# Side-chain chemistry at a nanobody interface with a HicB family antitoxin

An exposed strand edge asks a binder for backbone hydrogen bonds, while glutamate-rich helical surface beside it asks for a match to both its charges and its nonpolar patches. The site considered here, on a type II toxin-antitoxin system HicB family antitoxin from Segatella, poses both problems to a nanobody (VHH). All structures are computed, and each statement about binding is a prediction from a modelled interface, not a measurement.

Target sequence, possibly one domain of the protein: MMEKIIVDVAWCDRNYGGSLGSNVPGAVVFTAPTLEALQKEAKESLEFHIEGLMENGEDVPEWLKNGDYEFEYNIIR

Starting nanobody: EVQLVESGGGLVQPGGSLRLSCAASGFTFSKSYMSWVRQAPGKGLEWVATISDDGSSTDYVDSVKGRFTISRDNAKKSLYLQMNSLRAEDTAVYYCAKVLKRSRDRLSFYRGQGTLVTVSS

Predicted structure:
Amino acid sequence: MMEKIIVDVAWCDRNYGGSLGSNVPGAVVFTAPTLEALQKEAKESLEFHIEGLMENGEDVPEWLKNGDYEFEYNIIR
Amino acid sequence: EVQLVESGGGLVQPGGSLRLSCAASGFTFSKSYMSWVRQAPGKGLEWVATISDDGSSTDYVDSVKGRFTISRDNAKKSLYLQMNSLRAEDTAVYYCAKVLKRSRDRLSFYRGQGTLVTVSS
């Protein structure tokens, strides 16, 4: 089954901020200047986070390693 | 196994102060960058502050500069956040976080369970 990763999105001062939902172990935050760029950044930031987990000897769920997920965007105005 | 346990949260009036503490175990604390991250009700995570492994470098989100001070005690494996001049918008669950990986636009963390700070009259 595909996991759904919520991407919480909000406008901050000068750009958009994003973070990934709680089914992703740990936490990751990122920024981007536009909503289009944020969508690309969400994917890249998740890959970055998986690298961080592995480099620090943390467990990574198989569904993350296998790419068995879809993003669902929650834009908070 | 990495463990981060936050404490010191509570209810405080606007303009008040709180000091958050975090006890760390399961990793070499003195070699890790540490952060505080917060989540306001119904919102996503927001980075608050980061401190370097030896404490020589600190950085803060603009909204807390001059009010919050991050610090660490490597001998006690502890991280702290002194919060002064608190405002209603500071209401959030505050997480102690071990930085796993960082770049200009991205931060990756292992985080604790959090401690609730409520700023309300």

Numbering is sequential along each chain and follows no antibody scheme. Every swap is in the nanobody's third complementarity-determining region (CDR3). Each variant is made from and compared with the parent sequence, meaning the best design up to that point.

## CDR3 across the helical face and strand edge

Variant 1 is Arg106Phe + Phe109Asn. Arg106 forms salt bridges with target Glu41 and Glu44 and lies against Ser45 and Phe48, while Phe109 rests on target Ala27 and pairs with its backbone. The modelled interaction gets much weaker. The nanobody shifts, Phe106 only grazes Ala27, and Asn109 has no stable partner. Losing the salt bridges and the strand contact together may unseat the loop, but neither swap is isolated.

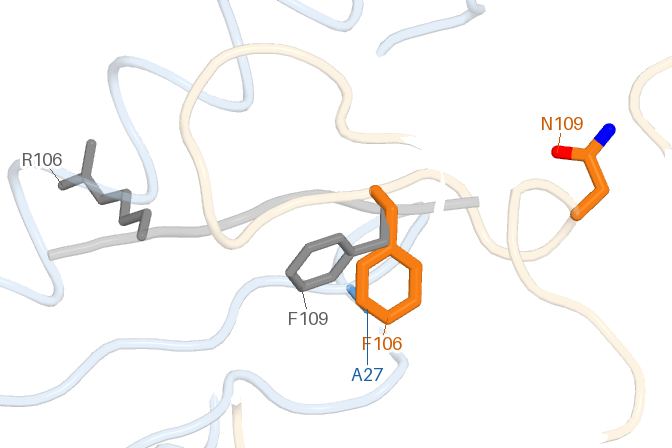
Arg106Phe + Phe109Asn near target Ala27, with the parent laid onto the new pose, old side chains in gray, new ones in orange and target residues in blue. Each close-up shows one of several predicted models, with close polar atoms joined by dashes; the text follows the consensus of the predictions, so the two can differ.

Variant 2, Leu100Tyr + Lys101Trp, changes neighbours on the helical face. Leu100 sits against target Gly52, Leu53 and Asn56, with a backbone hydrogen bond to Asn56. Lys101 lies along target Phe48, Glu51 and Gly52 and pairs its charge with Glu51 and Glu55. The combination is predicted to be highly damaging. No reliable binding arrangement emerges, so crowding by the rings and loss of charge pairing are only possible explanations.

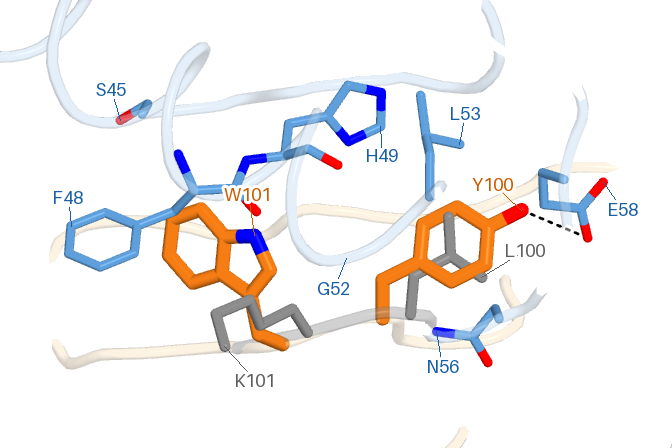
Leu100Tyr + Lys101Trp with target residues including Phe48, Gly52, Leu53 and Asn56.

In variant 3, Arg106Asn + Ser108Trp replaces the salt-bridging arginine and a serine that touches target Phe48 and hydrogen-bonds to His49. This is expected to hurt severely, and the nanobody cannot be placed with confidence. Tryptophan may be too large for the serine's space, and asparagine lacks arginine's reach and charge.

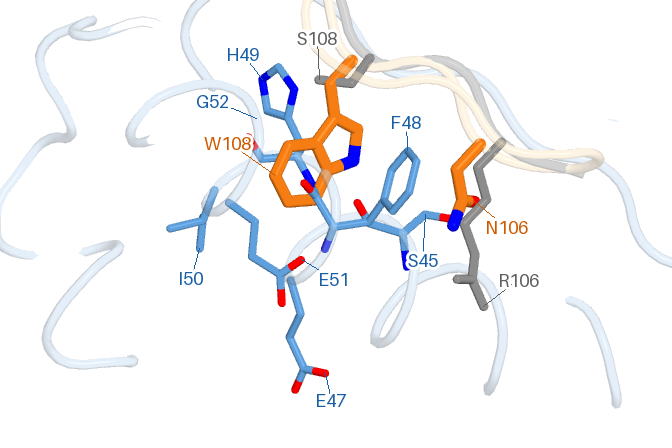
Arg106Asn + Ser108Trp laid onto the parent's pose, with target residues including Ser45, Phe48 and His49.

Variant 4 carries Arg106Tyr + Leu107Tyr. Next to the arginine and its glutamate partners, Leu107 contacts target Val29 through both packing and backbone pairing. The swaps are predicted to be tolerated, with no clear gain, and are not kept. Tyr106 lies against target Phe30, Ser45 and Phe48, and Tyr107 retains the backbone bond to Val29. Binder Lys98 gains a hydrogen bond to target Asn56 as Leu100 loses its own, and binder Ser103 and Ser108 leave Phe48. Aromatic packing may offset the missing salt bridges in this setting.

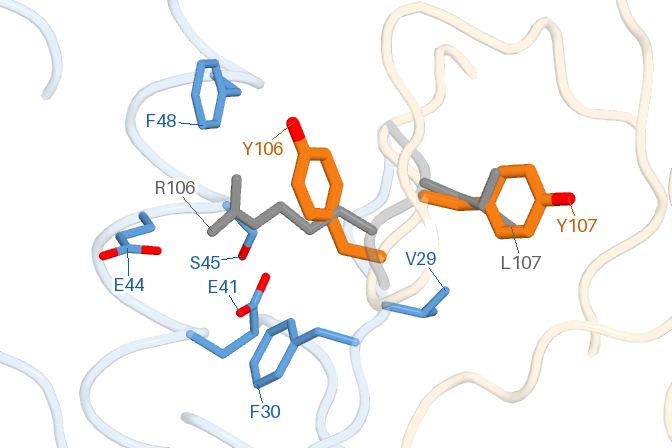
Arg106Tyr + Leu107Tyr with target Val29, Phe30, Glu41, Glu44, Ser45 and Phe48.

Variant 5, Lys101Tyr + Arg106His + Ser108Ile, alters residues that surround target Phe48 and also engage the helical glutamates and His49. The modelled interaction gets far weaker, leaving no dependable structure to inspect. A plausible cause is reduced positive charge combined with a branched side chain at position 108.

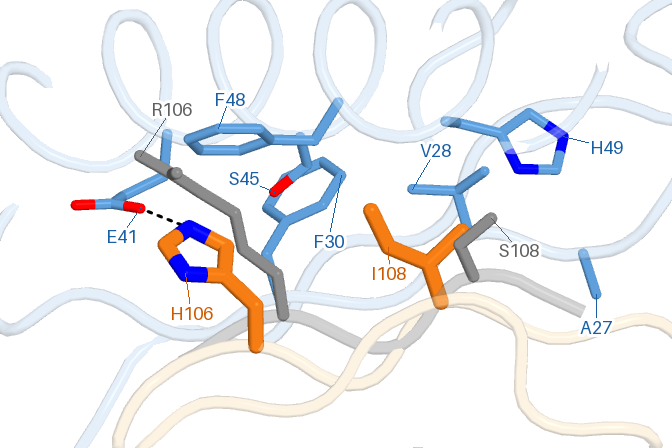
The Arg106His and Ser108Ile swaps with target residues including Glu41, Ser45, Phe48 and His49.

Ser108Arg + Phe109Tyr + Tyr110Asn makes up variant 6. In the parent sequence, Ser108 meets target Phe48 and His49, Phe109 meets Ala27, and Tyr110 leans on Glu58. The set is predicted to be very harmful. The docking is uncertain, and although a long arginine may fit poorly at 108, the other swaps could also contribute.

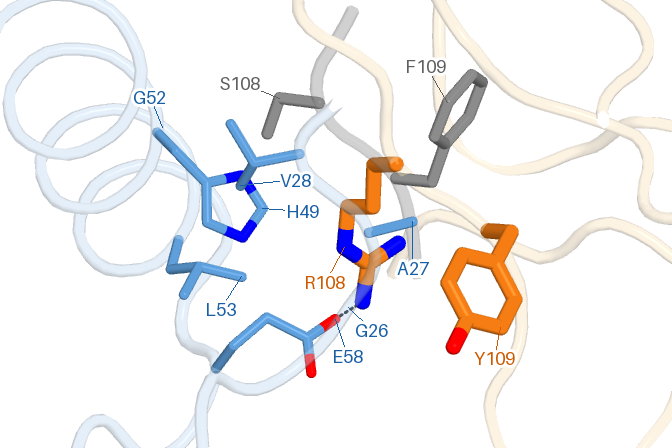
The Ser108Arg and Phe109Tyr swaps with target residues including Ala27, Val28, His49 and Glu58.

Variant 7 is Leu100Ala alone, trimming the side chain that covers target Gly52, Leu53 and Asn56. This swap is predicted to be severely damaging, and no well-defined complex results. Glycine leaves a shallow hollow on a helix surface, which leucine probably fills and alanine cannot.

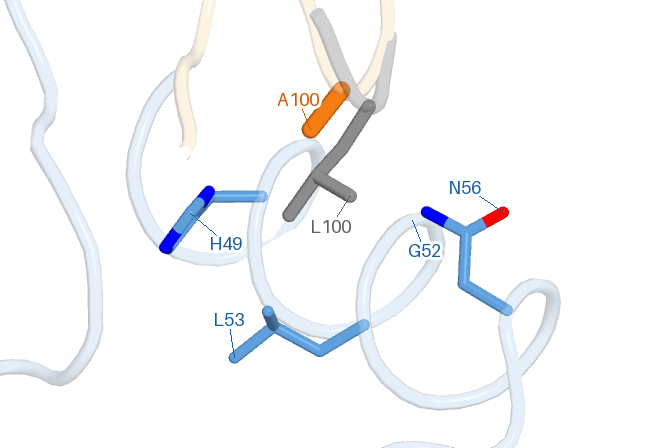
Leu100Ala with target His49, Gly52, Leu53 and Asn56.

Variant 8 combines Leu100Val + Ser103Met + Phe109Trp, at positions that touch the target's Gly52 patch, Phe48 and Ala27, respectively. It is expected to hurt greatly, and the binding geometry is unresolved. A shortened side chain at 100 would fit the alanine result, although valine is not tested alone.

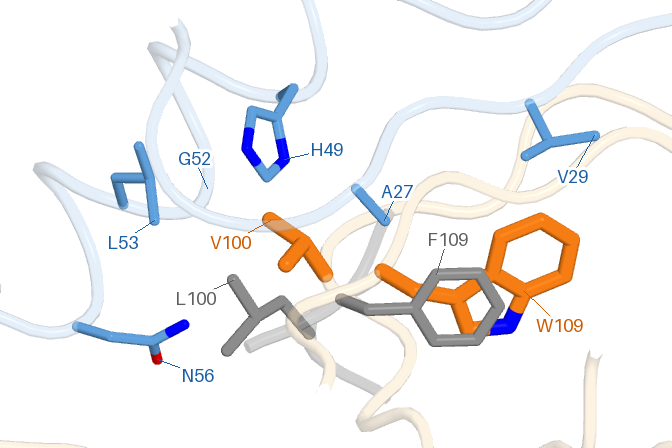
The Leu100Val and Phe109Trp swaps with target residues including Ala27, Val29, Gly52 and Leu53.

## The strand at target Ala27 and the loop at Glu58

Variant 9 isolates Phe109Trp, enlarging the ring that rests on target Ala27. The modelled interaction is essentially unchanged, and the parent sequence stays. Trp109 keeps its Ala27 contacts and reaches target Val29, but binder Leu107 loses its packing and backbone bond there. Among other adjustments, this looks like an even trade. It also suggests that tryptophan alone does not explain variant 8.

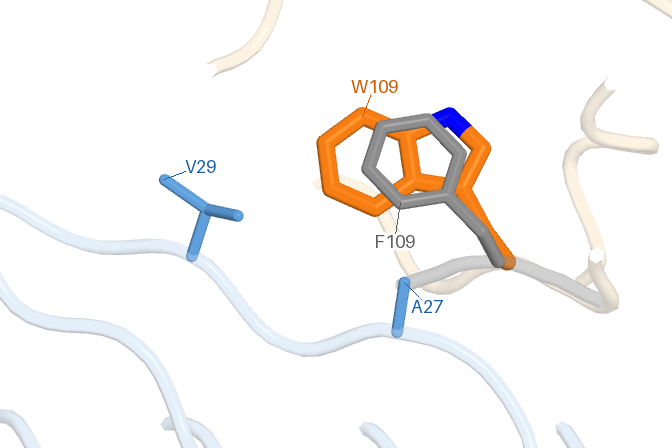
Phe109Trp with target Ala27 and Val29.

In variant 10, Ser103Thr + Phe109Ser changes the serine beside target Phe48 and the ring over Ala27. The pair is predicted to be advantageous and becomes the parent sequence. Thr103 still touches Phe48, while Ser109 keeps the backbone pairing and adds a hydrogen bond to the Ala27 backbone. Binder Asp105 gains a hydrogen bond to target Thr31, though Leu100 loses its bond to Asn56 and Leu107 its packing against Val29. The gain may come from threonine's extra methyl group or from the new polar contacts. The strand pairing evidently does not need a ring at 109.

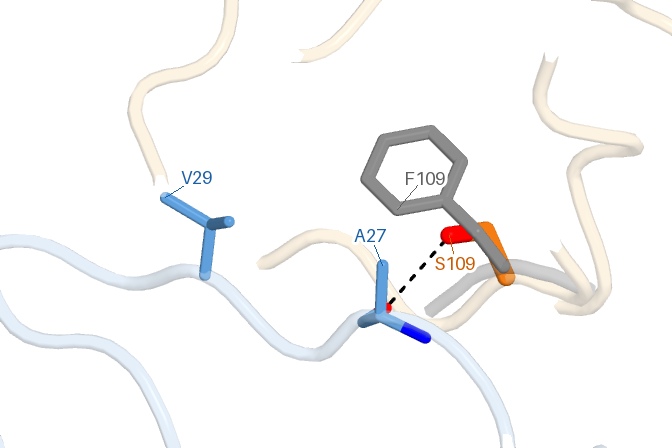
The Phe109Ser swap with target Ala27 and Val29.

Variant 11, Tyr110Lys, replaces the tyrosine lying against target Glu58. The modelled interaction gets stronger, and the swap is carried forward. Lys110 maintains that contact and adds a salt bridge to Glu58, which probably outweighs the loss of a hydrogen bond from binder Arg111 to the backbone of target Gly26.

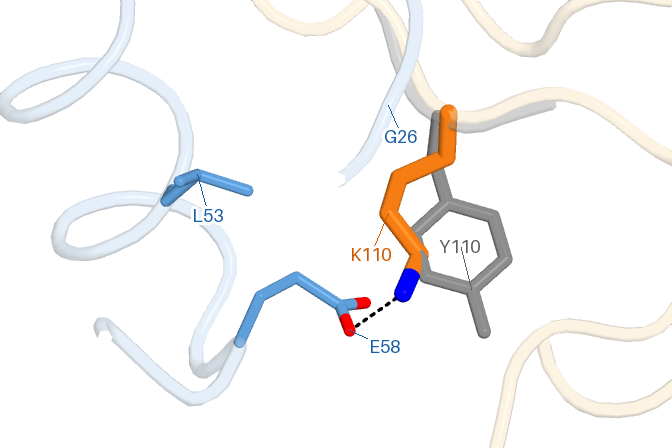
Tyr110Lys with target Gly26, Leu53 and Glu58.

## Around target Phe48 and Thr31

Variant 12 is Leu100Trp + Arg106Lys + Ser108Arg. The outgoing residues contact the target's Gly52 patch, its Glu41 and Glu44 carboxylates, and His49, respectively. Together the swaps are predicted to be strongly harmful, with no trustworthy placement of the nanobody. Lysine preserves the charge at 106, so added bulk at 100 and 108 is a reasonable but unproven suspect.

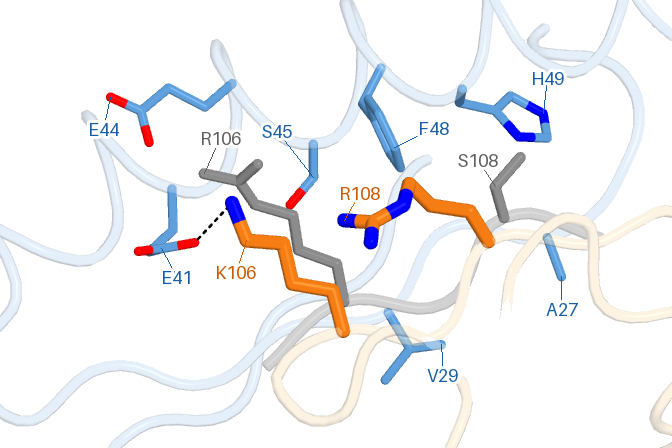
The Arg106Lys and Ser108Arg swaps with target residues including Glu41, Glu44, Phe48 and His49.

Variant 13, Leu100Ile + Arg106Tyr, reshapes the side chain over target Gly52, Leu53 and Asn56 and removes the partner of Glu41 and Glu44. The modelled interaction becomes much weaker. Ile100 no longer reaches Asn56, and Tyr106 touches target Ser45 and Phe48 without the Phe30 contact of variant 4. Binder Lys101, Thr103 and Asp105 also lose contacts. Branching close to the backbone at 100 may disturb the loop's seating, and tyrosine may compensate less well here for the lost charge.

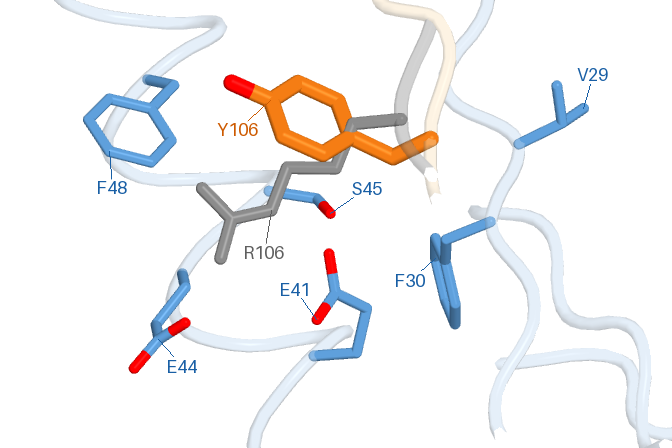
The Arg106Tyr swap with target Val29, Phe30, Glu41, Glu44, Ser45 and Phe48.

Variant 14 introduces Arg102Met + Asp105Asn + Ser109Phe. Arg102 only brushes target Phe48, while Asp105 and Ser109 hydrogen-bond to target Thr31 and Ala27, respectively. The combination is expected to help and becomes the parent sequence. Met102 remains peripheral. Asn105 keeps the strand pairing and hydrogen-bonds to the Thr31 backbone and target Glu41, and the restored Phe109 covers target Ala27, Val28 and Val29. Binder Arg106 gains a bond to target Ser45 and Leu107 regains its Val29 packing, although some framework contacts lapse. Replacing a carboxylate near Glu41 with a neutral donor is a plausible benefit, as is broader strand packing, but no swap can be credited alone.

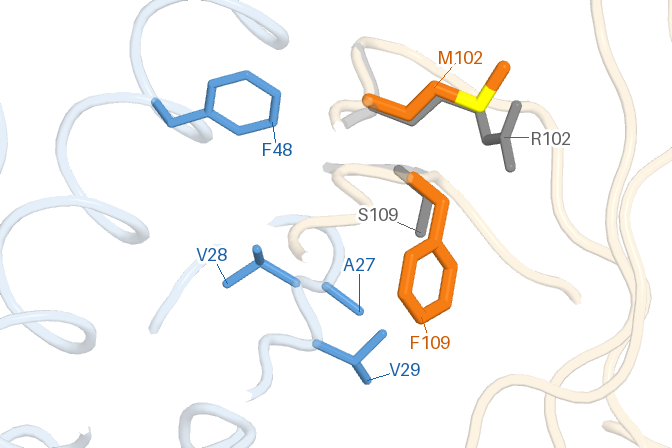
The Ser109Phe and Arg102Met swaps with target Ala27, Val28, Val29 and Phe48.

Variant 15 is Arg106Leu, at a residue that now bonds to target Ser45 as well as Glu41 and Glu44. The swap is predicted to be very damaging. Leu106 settles against target Val28, Phe30, Ser45 and Phe48, and binder Ser108 loses touch with Phe48. This aliphatic packing apparently cannot repay the lost salt bridges and hydrogen bond.

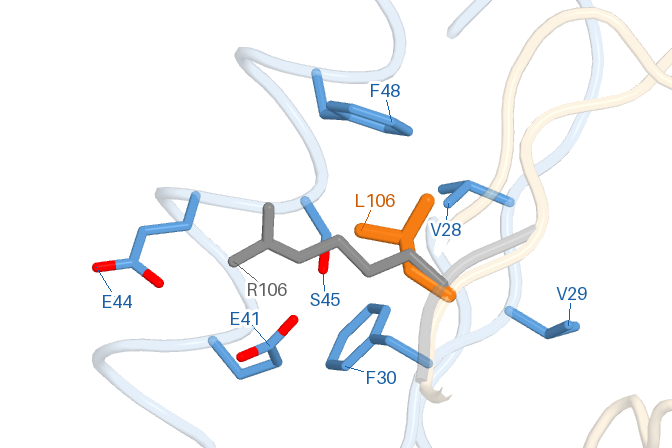
Arg106Leu with target residues including Val28, Phe30, Glu41, Glu44, Ser45 and Phe48.

In variant 16, Thr103Gln + Leu107Ile + Ser108Met changes the threonine on target Phe48, the leucine on Val29 and the serine bonded to His49. These swaps are expected to hurt substantially. Gln103 still meets Phe48, and Ile107 keeps only its backbone bond to Val29. Met108 spreads across target Val28, Ser45, Phe48 and His49 without the hydrogen bond, while binder Leu100 loses contact with target Gly52. Extra bulk at 108 may push the loop out of position, though the swaps cannot be separated.

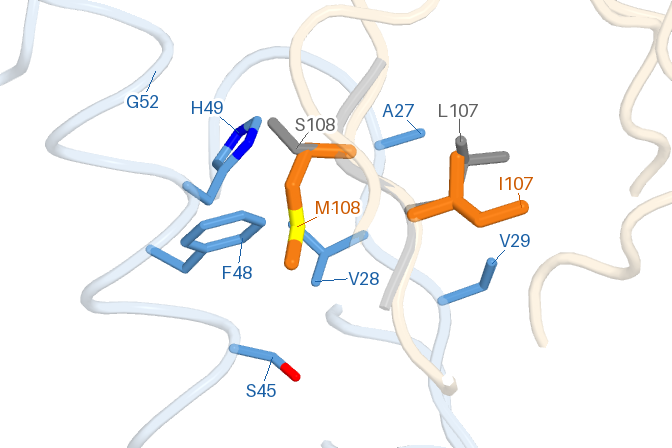
The Ser108Met and Leu107Ile swaps with target residues including Val28, Val29, Phe48 and His49.

Variant 17, Met102Ile, changes a residue in marginal contact with target Phe48. It is predicted to be harmless but brings no gain, and is not kept. Ile102 is just as marginal, which probably explains the indifference.

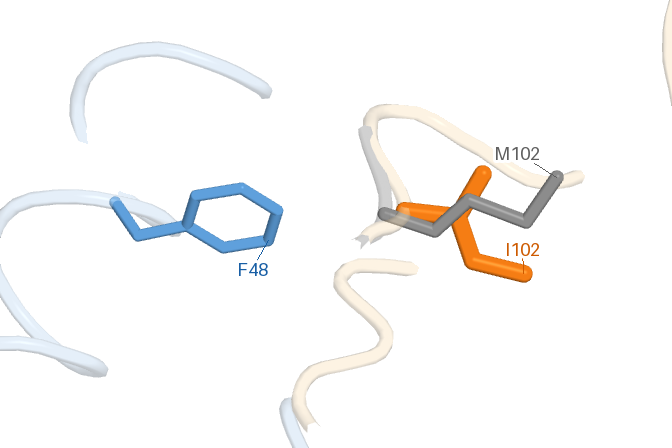
Met102Ile with target Phe48.

## The whole interface

The best design is variant 14, which differs from the start by Arg102Met + Ser103Thr + Asp105Asn + Tyr110Lys, with position 109 back at phenylalanine. Its modelled interaction is far stronger than that of the starting nanobody, and its interface is predicted with confidence.

Final nanobody: EVQLVESGGGLVQPGGSLRLSCAASGFTFSKSYMSWVRQAPGKGLEWVATISDDGSSTDYVDSVKGRFTISRDNAKKSLYLQMNSLRAEDTAVYYCAKVLKMTRNRLSFKRGQGTLVTVSS

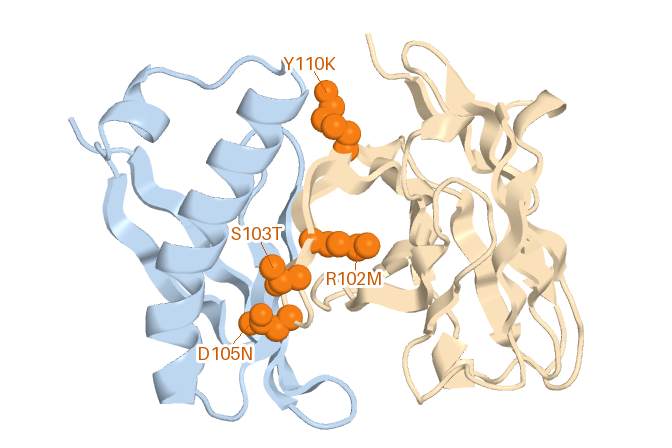
The final complex, with the target in pale blue, the nanobody in pale orange and side chains that differ from the start as orange spheres.

The predictions favor a CDR3 whose backbone at 105, 107 and 109 pairs with target Thr31, Val29 and Ala27. The preferred combination has neutral asparagine at 105, leucine at 107 and phenylalanine at 109, although serine and tryptophan at 109 also preserve that position's pairing. In the unvaried framework, binder Lys43 meets target Ile76 and Arg77, binder Leu45 meets target Ser19 and Val29, and binder Asp62 pairs with target Arg14.

Across the helical face and adjoining loop, the models favor leucine at 100 over target Gly52, a small hydrogen-bonding serine at 108 beside His49, and threonine at 103 against Phe48. They also favor positive charges placed directly opposite target glutamates: Lys101 with Glu55, Arg106 with Glu41 and Glu44, and Lys110 with Glu58. Peripheral position 102 appears to need no charge.

The predictions argue most directly against alanine at 100 and leucine at 106, and tyrosine at 106 is tolerated in only one combination. Every variant that replaces Leu100, puts a ring at 101 or enlarges Ser108 is predicted to bind much more weakly, although the evidence at 101 and 108 comes only from combined swaps.